The binder covered a mixed surface on a type 12 methyltransferase from Corallococcus: a nonpolar proline and valine in a loop, an adjoining helix bearing histidine and arginine, and nearby polar and charged side chains.

Target sequence: MSTGPVAPRFRWAMEVLSVAPDARVLEVGCGHGIALGLVAARPGDGCILGIDRSEKMITQALRRNADAVHAGRVLARTGTLADVDLGREPFDVAFAINVSLFAEDDARVELARLREHLRPGGALYLFHEAPVAAHAKRFATMAARNLESQGFSVRTVPATPSRACVVGQAPG

The starting design was a 72-residue minibinder that met this surface with two helices.

Starting sequence: MSRRERRRREAERIRRELRRLKRRFARLFNRVERRMERRGSRSTPREERRLEREYNRERDDLEERLEEVLAQ

This is the structural model for those sequences.
Amino acid sequence: MSTGPVAPRFRWAMEVLSVAPDARVLEVGCGHGIALGLVAARPGDGCILGIDRSEKMITQALRRNADAVHAGRVLARTGTLADVDLGREPFDVAFAINVSLFAEDDARVELARLREHLRPGGALYLFHEAPVAAHAKRFATMAARNLESQGFSVRTVPATPSRACVVGQAPG
Amino acid sequence: MSRRERRRREAERIRRELRRLKRRFARLFNRVERRMERRGSRSTPREERRLEREYNRERDDLEERLEEVLAQ
Repeated sequence: MSTGPVAPRFRWAMEVLSVAPDARVLEVGCGHGIALGLVAARPGDGCILGIDRSEKMITQALRRNADAVHAGRVLARTGTLADVDLGREPFDVAFAINVSLFAEDDARVELARLREHLRPGGALYLFHEAPVAAHAKRFATMAARNLESQGFSVRTVPATPSRACVVGQAPG
Repeated sequence: MSRRERRRREAERIRRELRRLKRRFARLFNRVERRMERRGSRSTPREERRLEREYNRERDDLEERLEEVLAQ
């Protein structure tokens, strides 16, 4: 298996994530841009927008991905999911890696906004890797409940006990 | 010792810190889980969410340092 410098949770997410070559992708909680770079490195003409509430993280993400940014394949913006400018064009796919908000009781506003910005039938992938299997399972349970409450069709992707991947598909 | 070898040893040190961090937080999460099982709760408690945020912050800091070392 790959021995690159990327933490295993990012490689796992890229293996699971189903993204067409020309897709518009959103990453919520992009941090300093590891996954942004991995998505942008895939062949095709797609683009990815990363958002994170930390301006420090966004600055680092833009620096890490400078070539892809100059090519127009990576964008990154500081903001919360509730408030940030997501643009008018819908995303084909959105994802988040270890973003606890999706398992919180009050994620309703954020999920409604994601649903509105996903194309009909677009998918939201929620990846979670935890030090304890029970916590990963609890994340999956809560995230699935929150997604269902907001009109997503939900499925779970098989994973090791310390990992969870919950996929919500927006109405067609 | 060469610059390259110093870099490798520092990276290994940081990886050990990441493993220790994971074990420490696994113990903390296990304590919270046992309390929830005794009470039968199905929702994630505020304490568990706080621990998750703290773990993520510390992990991210260590991973950032690891990347800096490997990029030298």

All structures and outcomes were computed rather than measured, so every verdict on binding is a prediction from a modeled interface. Each round was compared with the parent sequence, the best design up to that point. Changes always refer to the binder.

## Round 1: M36I+G40P+T44S+R59A

Binder Met36 lay against target Arg138, which Thr44 grazed. Gly40, in the binder's loop, had no steady partner, and Arg59 rested against the like-charged target Arg9. The calculation strongly disfavored the set, and no reliable bound arrangement emerged. Proline may have distorted the loop, but no change was tested separately.

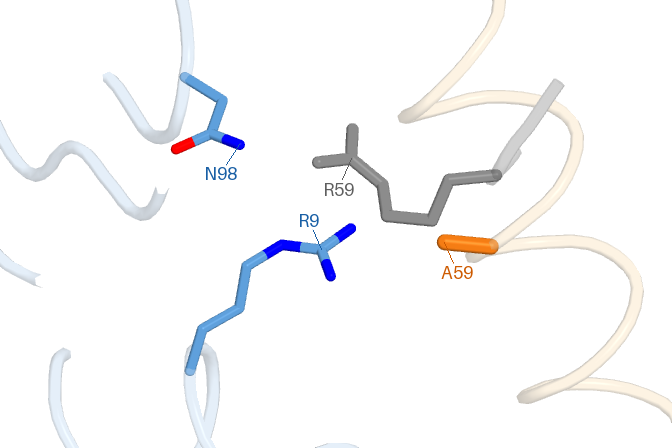
R59A is shown with target Arg9 and Asn98, with the old side chain gray, the new one orange and target residues blue. Each close-up shows one of several predicted models, with close polar atoms joined by dashes; the discussion ignores those that don't recur across predictions.

## Round 2: D60S

Asp60, on the binder's second helix, formed a salt bridge with target Arg9. Serine was neither favored nor disfavored. It only brushed target His32, while binder Asn56 gained a hydrogen bond to target Asn98. The bridge seemed dispensable, perhaps because binder Glu63 also paired with Arg9.

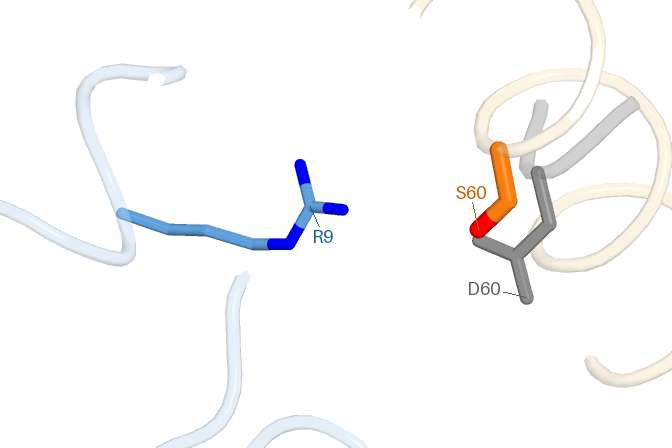
D60S is shown beside target Arg9.

## Round 3: R49W

Arg49, on the second helix, lay against target Glu104. Tryptophan was strongly favored by the calculation and entered the parent sequence. It contacted target Ala103, Glu104, His135 and Phe139, and binder Glu52 and Arg53 gained contacts with target Ser100, although the first helix lost some packing. The broad ring probably covered this partly nonpolar patch better than a flexible, charged chain did.

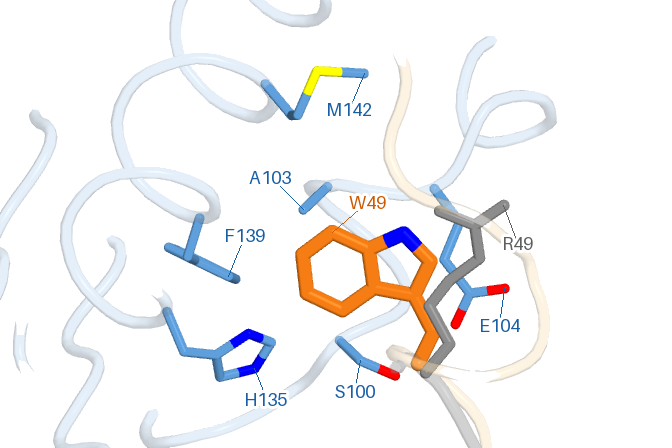
R49W is shown among target Ser100, Ala103, Glu104, His135, Phe139 and Met142.

## Round 4: E52K+R53Q+R59K+E67R

Along the second helix, Glu52 hydrogen-bonded to target His128 and His135, and Arg53 engaged target Ser100 and Glu104. Binder Arg59 touched target Arg9, and Glu67 paired with target Arg64. This combination was heavily disfavored, and the binder could not be placed with confidence. The charge reversals were plausible causes, since they removed a hydrogen-bond acceptor at 52 and an attraction at 67.

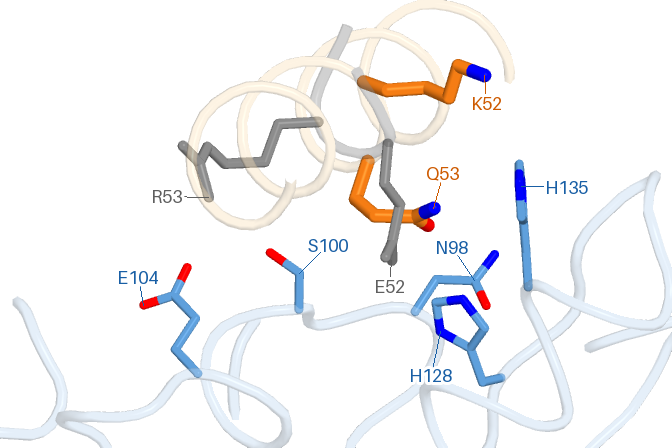
E52K+R53Q is shown with target Asn98, Ser100, Glu104, His128 and His135.

## Round 5: A26V

Ala26, on the first helix, only skimmed target Pro131 and Val132. The calculation was indifferent to valine, so alanine stayed. Val26 pressed against Val132 and binder Phe25 reached Pro131, but binder Phe29, Met36 and Glu48 lost contacts. Gains and losses may have canceled.

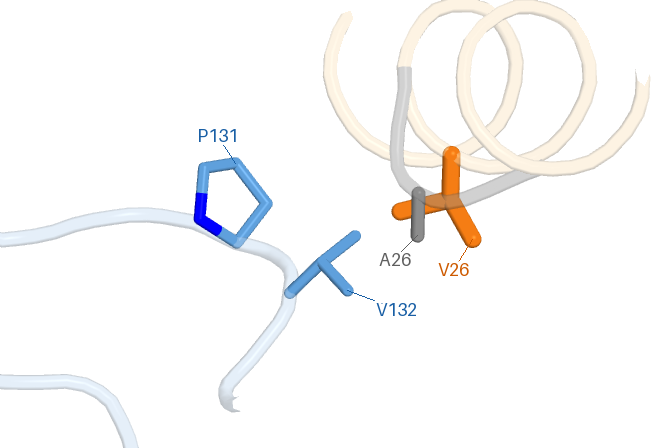
A26V is shown beside target Pro131 and Val132.

## Round 6: E33F

Glu33, also on the first helix, made a salt bridge with target Arg138. Phenylalanine left the prediction about level and was not kept. Its ring lay against target Ala134, His135 and Arg138, apparently replacing the charge pair with packing of similar worth.

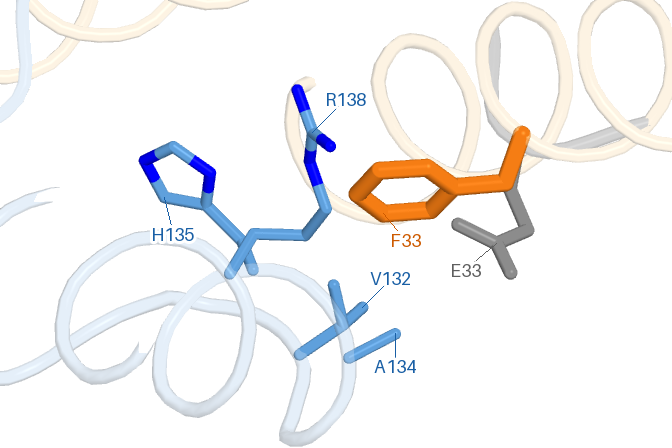
E33F is shown with target Val132, Ala134, His135 and Arg138.

## Round 7: E33Y

The same Glu33, still paired with target Arg138, became tyrosine. The calculation favored this change, and it was carried forward. Tyr33 covered the same residues as phenylalanine had and also hydrogen-bonded to target His135, which lost its bond to binder Glu48. Because the two rings differ only by a hydroxyl, that group probably supplied the advantage.

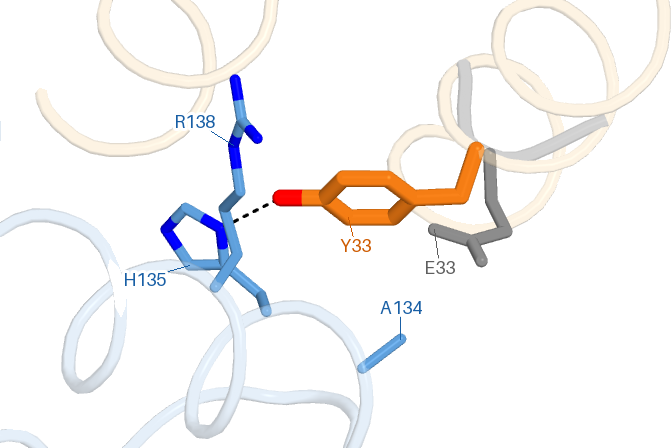
E33Y is shown with target Ala134, His135 and Arg138.

## Round 8: F29M

Phe29, on the first helix, spanned target Pro131, Val132 and His135. Methionine was disfavored by the calculation. It kept the latter two contacts but lost Pro131, as did binder Ala26. A rigid, flat ring likely suited this loop better than a flexible chain.

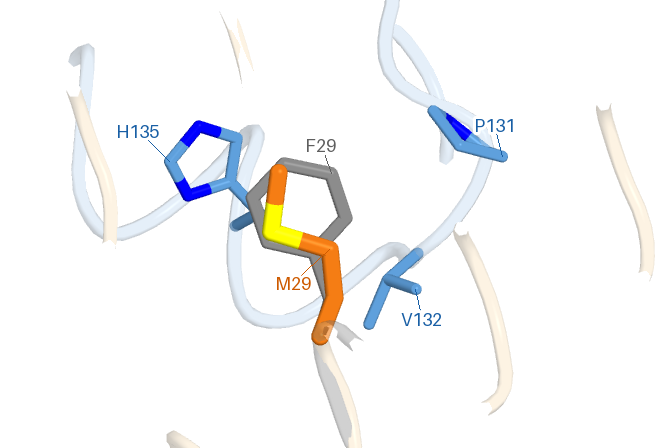
F29M is shown against target Pro131, Val132 and His135.

## Round 9: E52N

Binder Glu52 hydrogen-bonded to target His128, His135 and the backbone of Ser100. With asparagine, the calculation showed no clear preference, and glutamate remained. Asn52 preserved both histidine bonds, suggesting that hydrogen bonding mattered more here than negative charge.

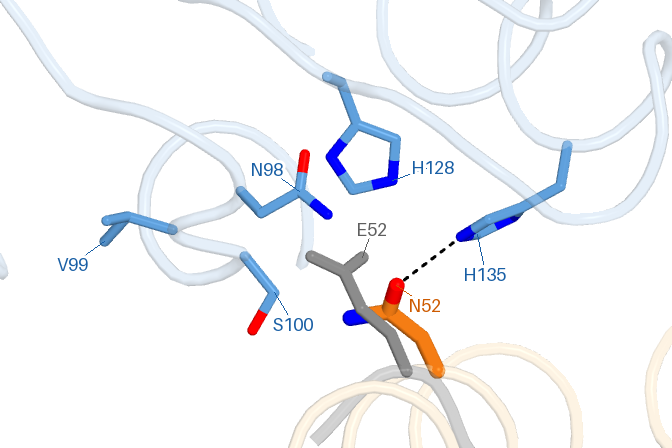
E52N is shown with target Asn98, Val99, Ser100, His128 and His135.

## Round 10: Y33M+M36I+W49R+E52D

Binder Tyr33 and Glu52 both bonded to target His135, Met36 grazed target Arg138, and Trp49 covered the patch around target Phe139. The set came out about even with the parent sequence and was not adopted. Met33 and Ile36 contacted target Arg138, Arg49 formed a salt bridge with target Glu104, and Asp52 bonded to target Ser100, His128 and His135. These contacts may have offset the loss of two previously favored rings, though their shares could not be separated.

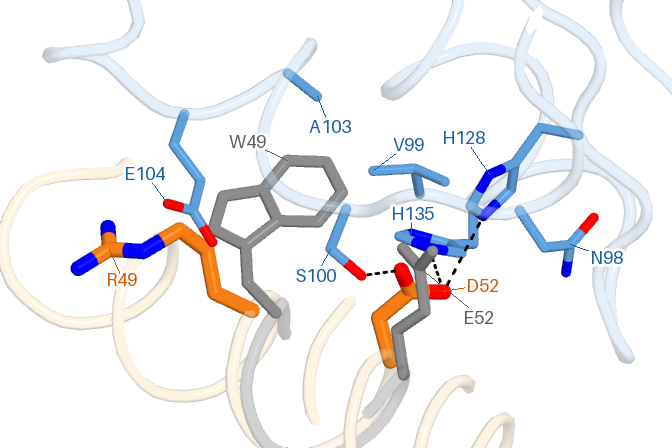
W49R+E52D is shown with target residues including Ser100, Glu104, His128 and His135.

## Round 11: W49F

Binder Trp49 touched target Ala103, Glu104, His135, Arg138, Phe139 and Met142. Phenylalanine was neither favored nor disfavored, leaving tryptophan in place. The smaller ring retained Ala103, Glu104 and His135, which may be the most useful part of the patch.

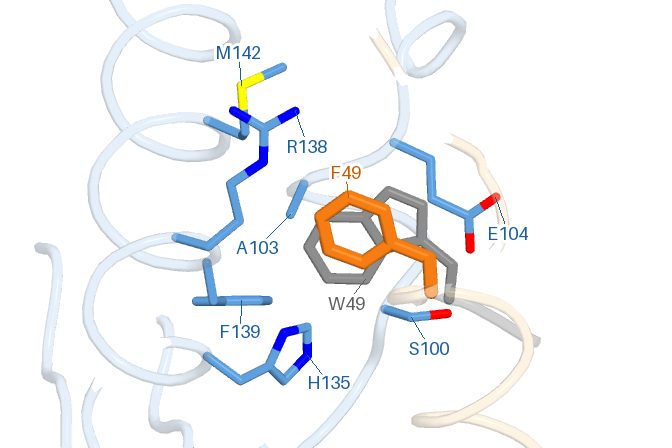
W49F is shown among target Ser100, Ala103, Glu104, His135, Arg138, Phe139 and Met142.

## Round 12: E48N+R53E+N56G+D60S

Binder Glu48, Arg53 and Asp60 formed salt bridges with target Arg138, Glu104 and Arg9, respectively, and Asn56 bonded to the backbone of target Asn98. The calculation strongly disfavored their replacement. Asn48 and Ser60 made only glancing contacts, and Glu53 and Gly56 made no steady ones. Since D60S alone had been tolerated earlier, likelier causes were the accumulated loss of polar contacts, an acid placed near target Glu104, or glycine loosening the helix.

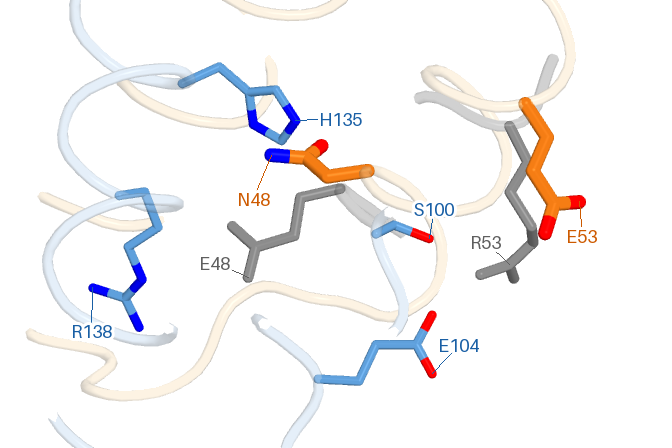
E48N+R53E is shown with target Ser100, Glu104, His135 and Arg138.

## Round 13: A26M+R46M+E52D+E64F

Binder Ala26 touched target Pro131, Arg46 had no steady partner, Glu52 bonded to target Ser100, His128 and His135, and Glu64 bonded to target Gln60. Favored by the calculation, all four changes joined the parent sequence. Met26 reached target Pro131 and Val132, Met46 stayed unengaged, Asp52 kept the histidine bonds, and Phe64 lay against target His32 and Gln60. Binder Asn56 also engaged target Asn98 more fully. Broader packing may have helped, but this round could credit no single change.

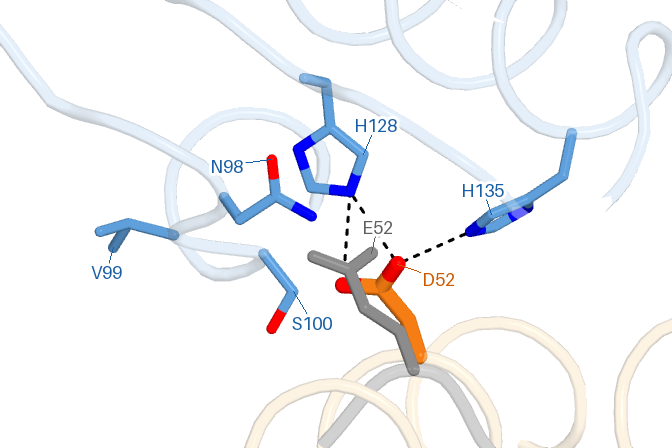
E52D is shown with target Asn98, Val99, Ser100, His128 and His135.

## Round 14: M26A

Binder Met26, resting on target Pro131 and Val132, was returned to alanine. The prediction was essentially unchanged, and methionine was retained. Alanine scarcely reached either residue, implying that the preceding gain did not depend on Met26.

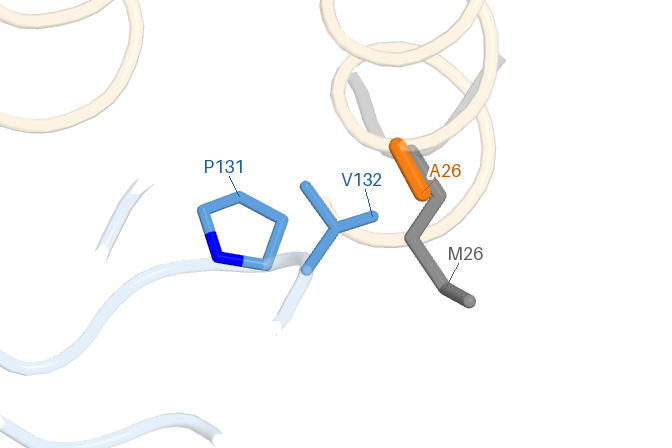
M26A is shown beside target Pro131 and Val132.

## Round 15: D52S

Binder Asp52 touched target Ser100 and bonded to target His128 and His135. The calculation favored neither version, so aspartate stayed. Ser52 bonded to Ser100 and His135. Every tolerated residue at this position had kept a hydrogen bond to His135, which was plausibly its main role.

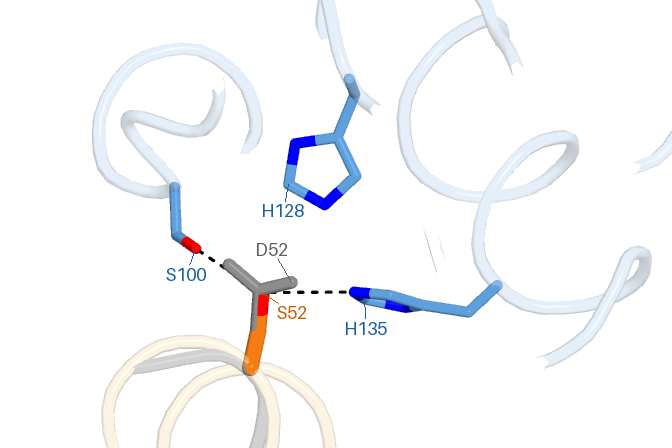
D52S is shown with target Ser100, His128 and His135.

## Round 16: M26E+R59A+E63M+L70I

Binder Met26 covered target Pro131 and Val132, Arg59 leaned on target Arg9, Glu63 formed a salt bridge with that arginine, and Leu70 grazed target Pro5. Together, the changes were disfavored by the calculation. Glu26 kept the loop contacts, Ala59 hardly reached Arg9, Met63 touched target Ala7 and Arg9, and Ile70 settled against Pro5. The new packing perhaps failed to repay the lost bridge and the cost of putting a charge on a nonpolar loop.

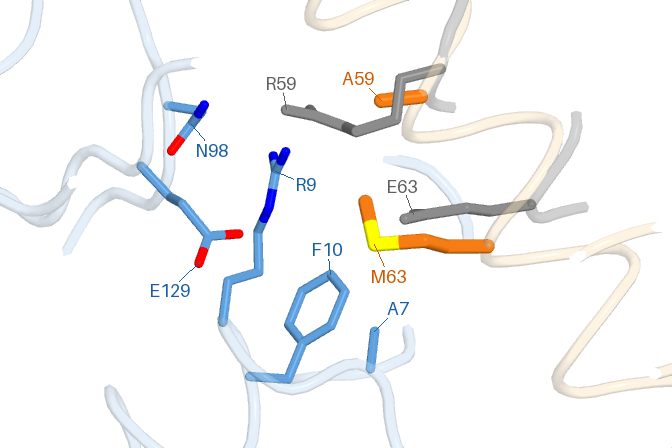
R59A+E63M is shown with target Ala7, Arg9, Phe10, Asn98 and Glu129.

## The resulting design

The best design came from round 13 and was strongly favored over the start. It carried A26M+E33Y+R46M+R49W+E52D+E64F.

Final sequence: MSRRERRRREAERIRRELRRLKRRFMRLFNRVYRRMERRGSRSTPMEEWRLDREYNRERDDLEFRLEEVLAQ

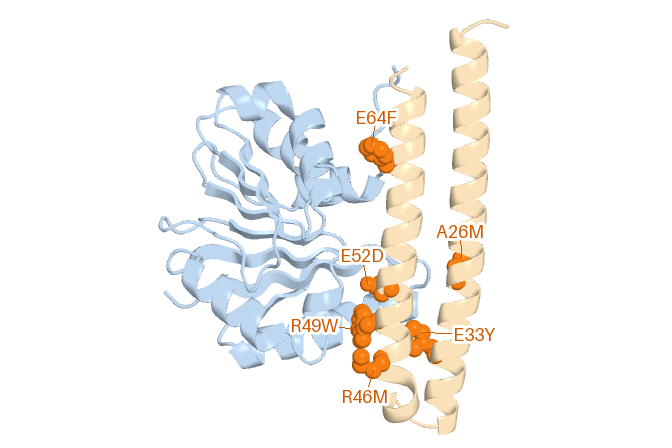
The final complex is shown with the target pale blue, the binder pale orange and side chains that differ from the start as orange spheres.

The predictions favored aromatic binder residues around target His135: phenylalanine at 29, also covering target Pro131 and Val132; tyrosine at 33, adding a hydrogen bond; and tryptophan or phenylalanine at 49, although one combination did as well without rings at 33 and 49. Binder position 52 suited a hydrogen-bonding partner for His135, whether acidic or neutral, while position 26 accepted alanine, valine or methionine. Phenylalanine at 64, facing target His32 and Gln60, was favored only as part of a group.

Around this core, the preferred design kept binder Asn56 against target Asn98 and complementary charges opposite target Arg9, Arg64, Glu104 and Arg138. The predictions argued directly against methionine at 29. With less certainty, because the changes came in groups, they argued against reversing interface charges, removing several polar contacts at once, placing an acid at 26, shortening Arg59 to alanine, and introducing proline into the binder's loop or glycine into its second helix.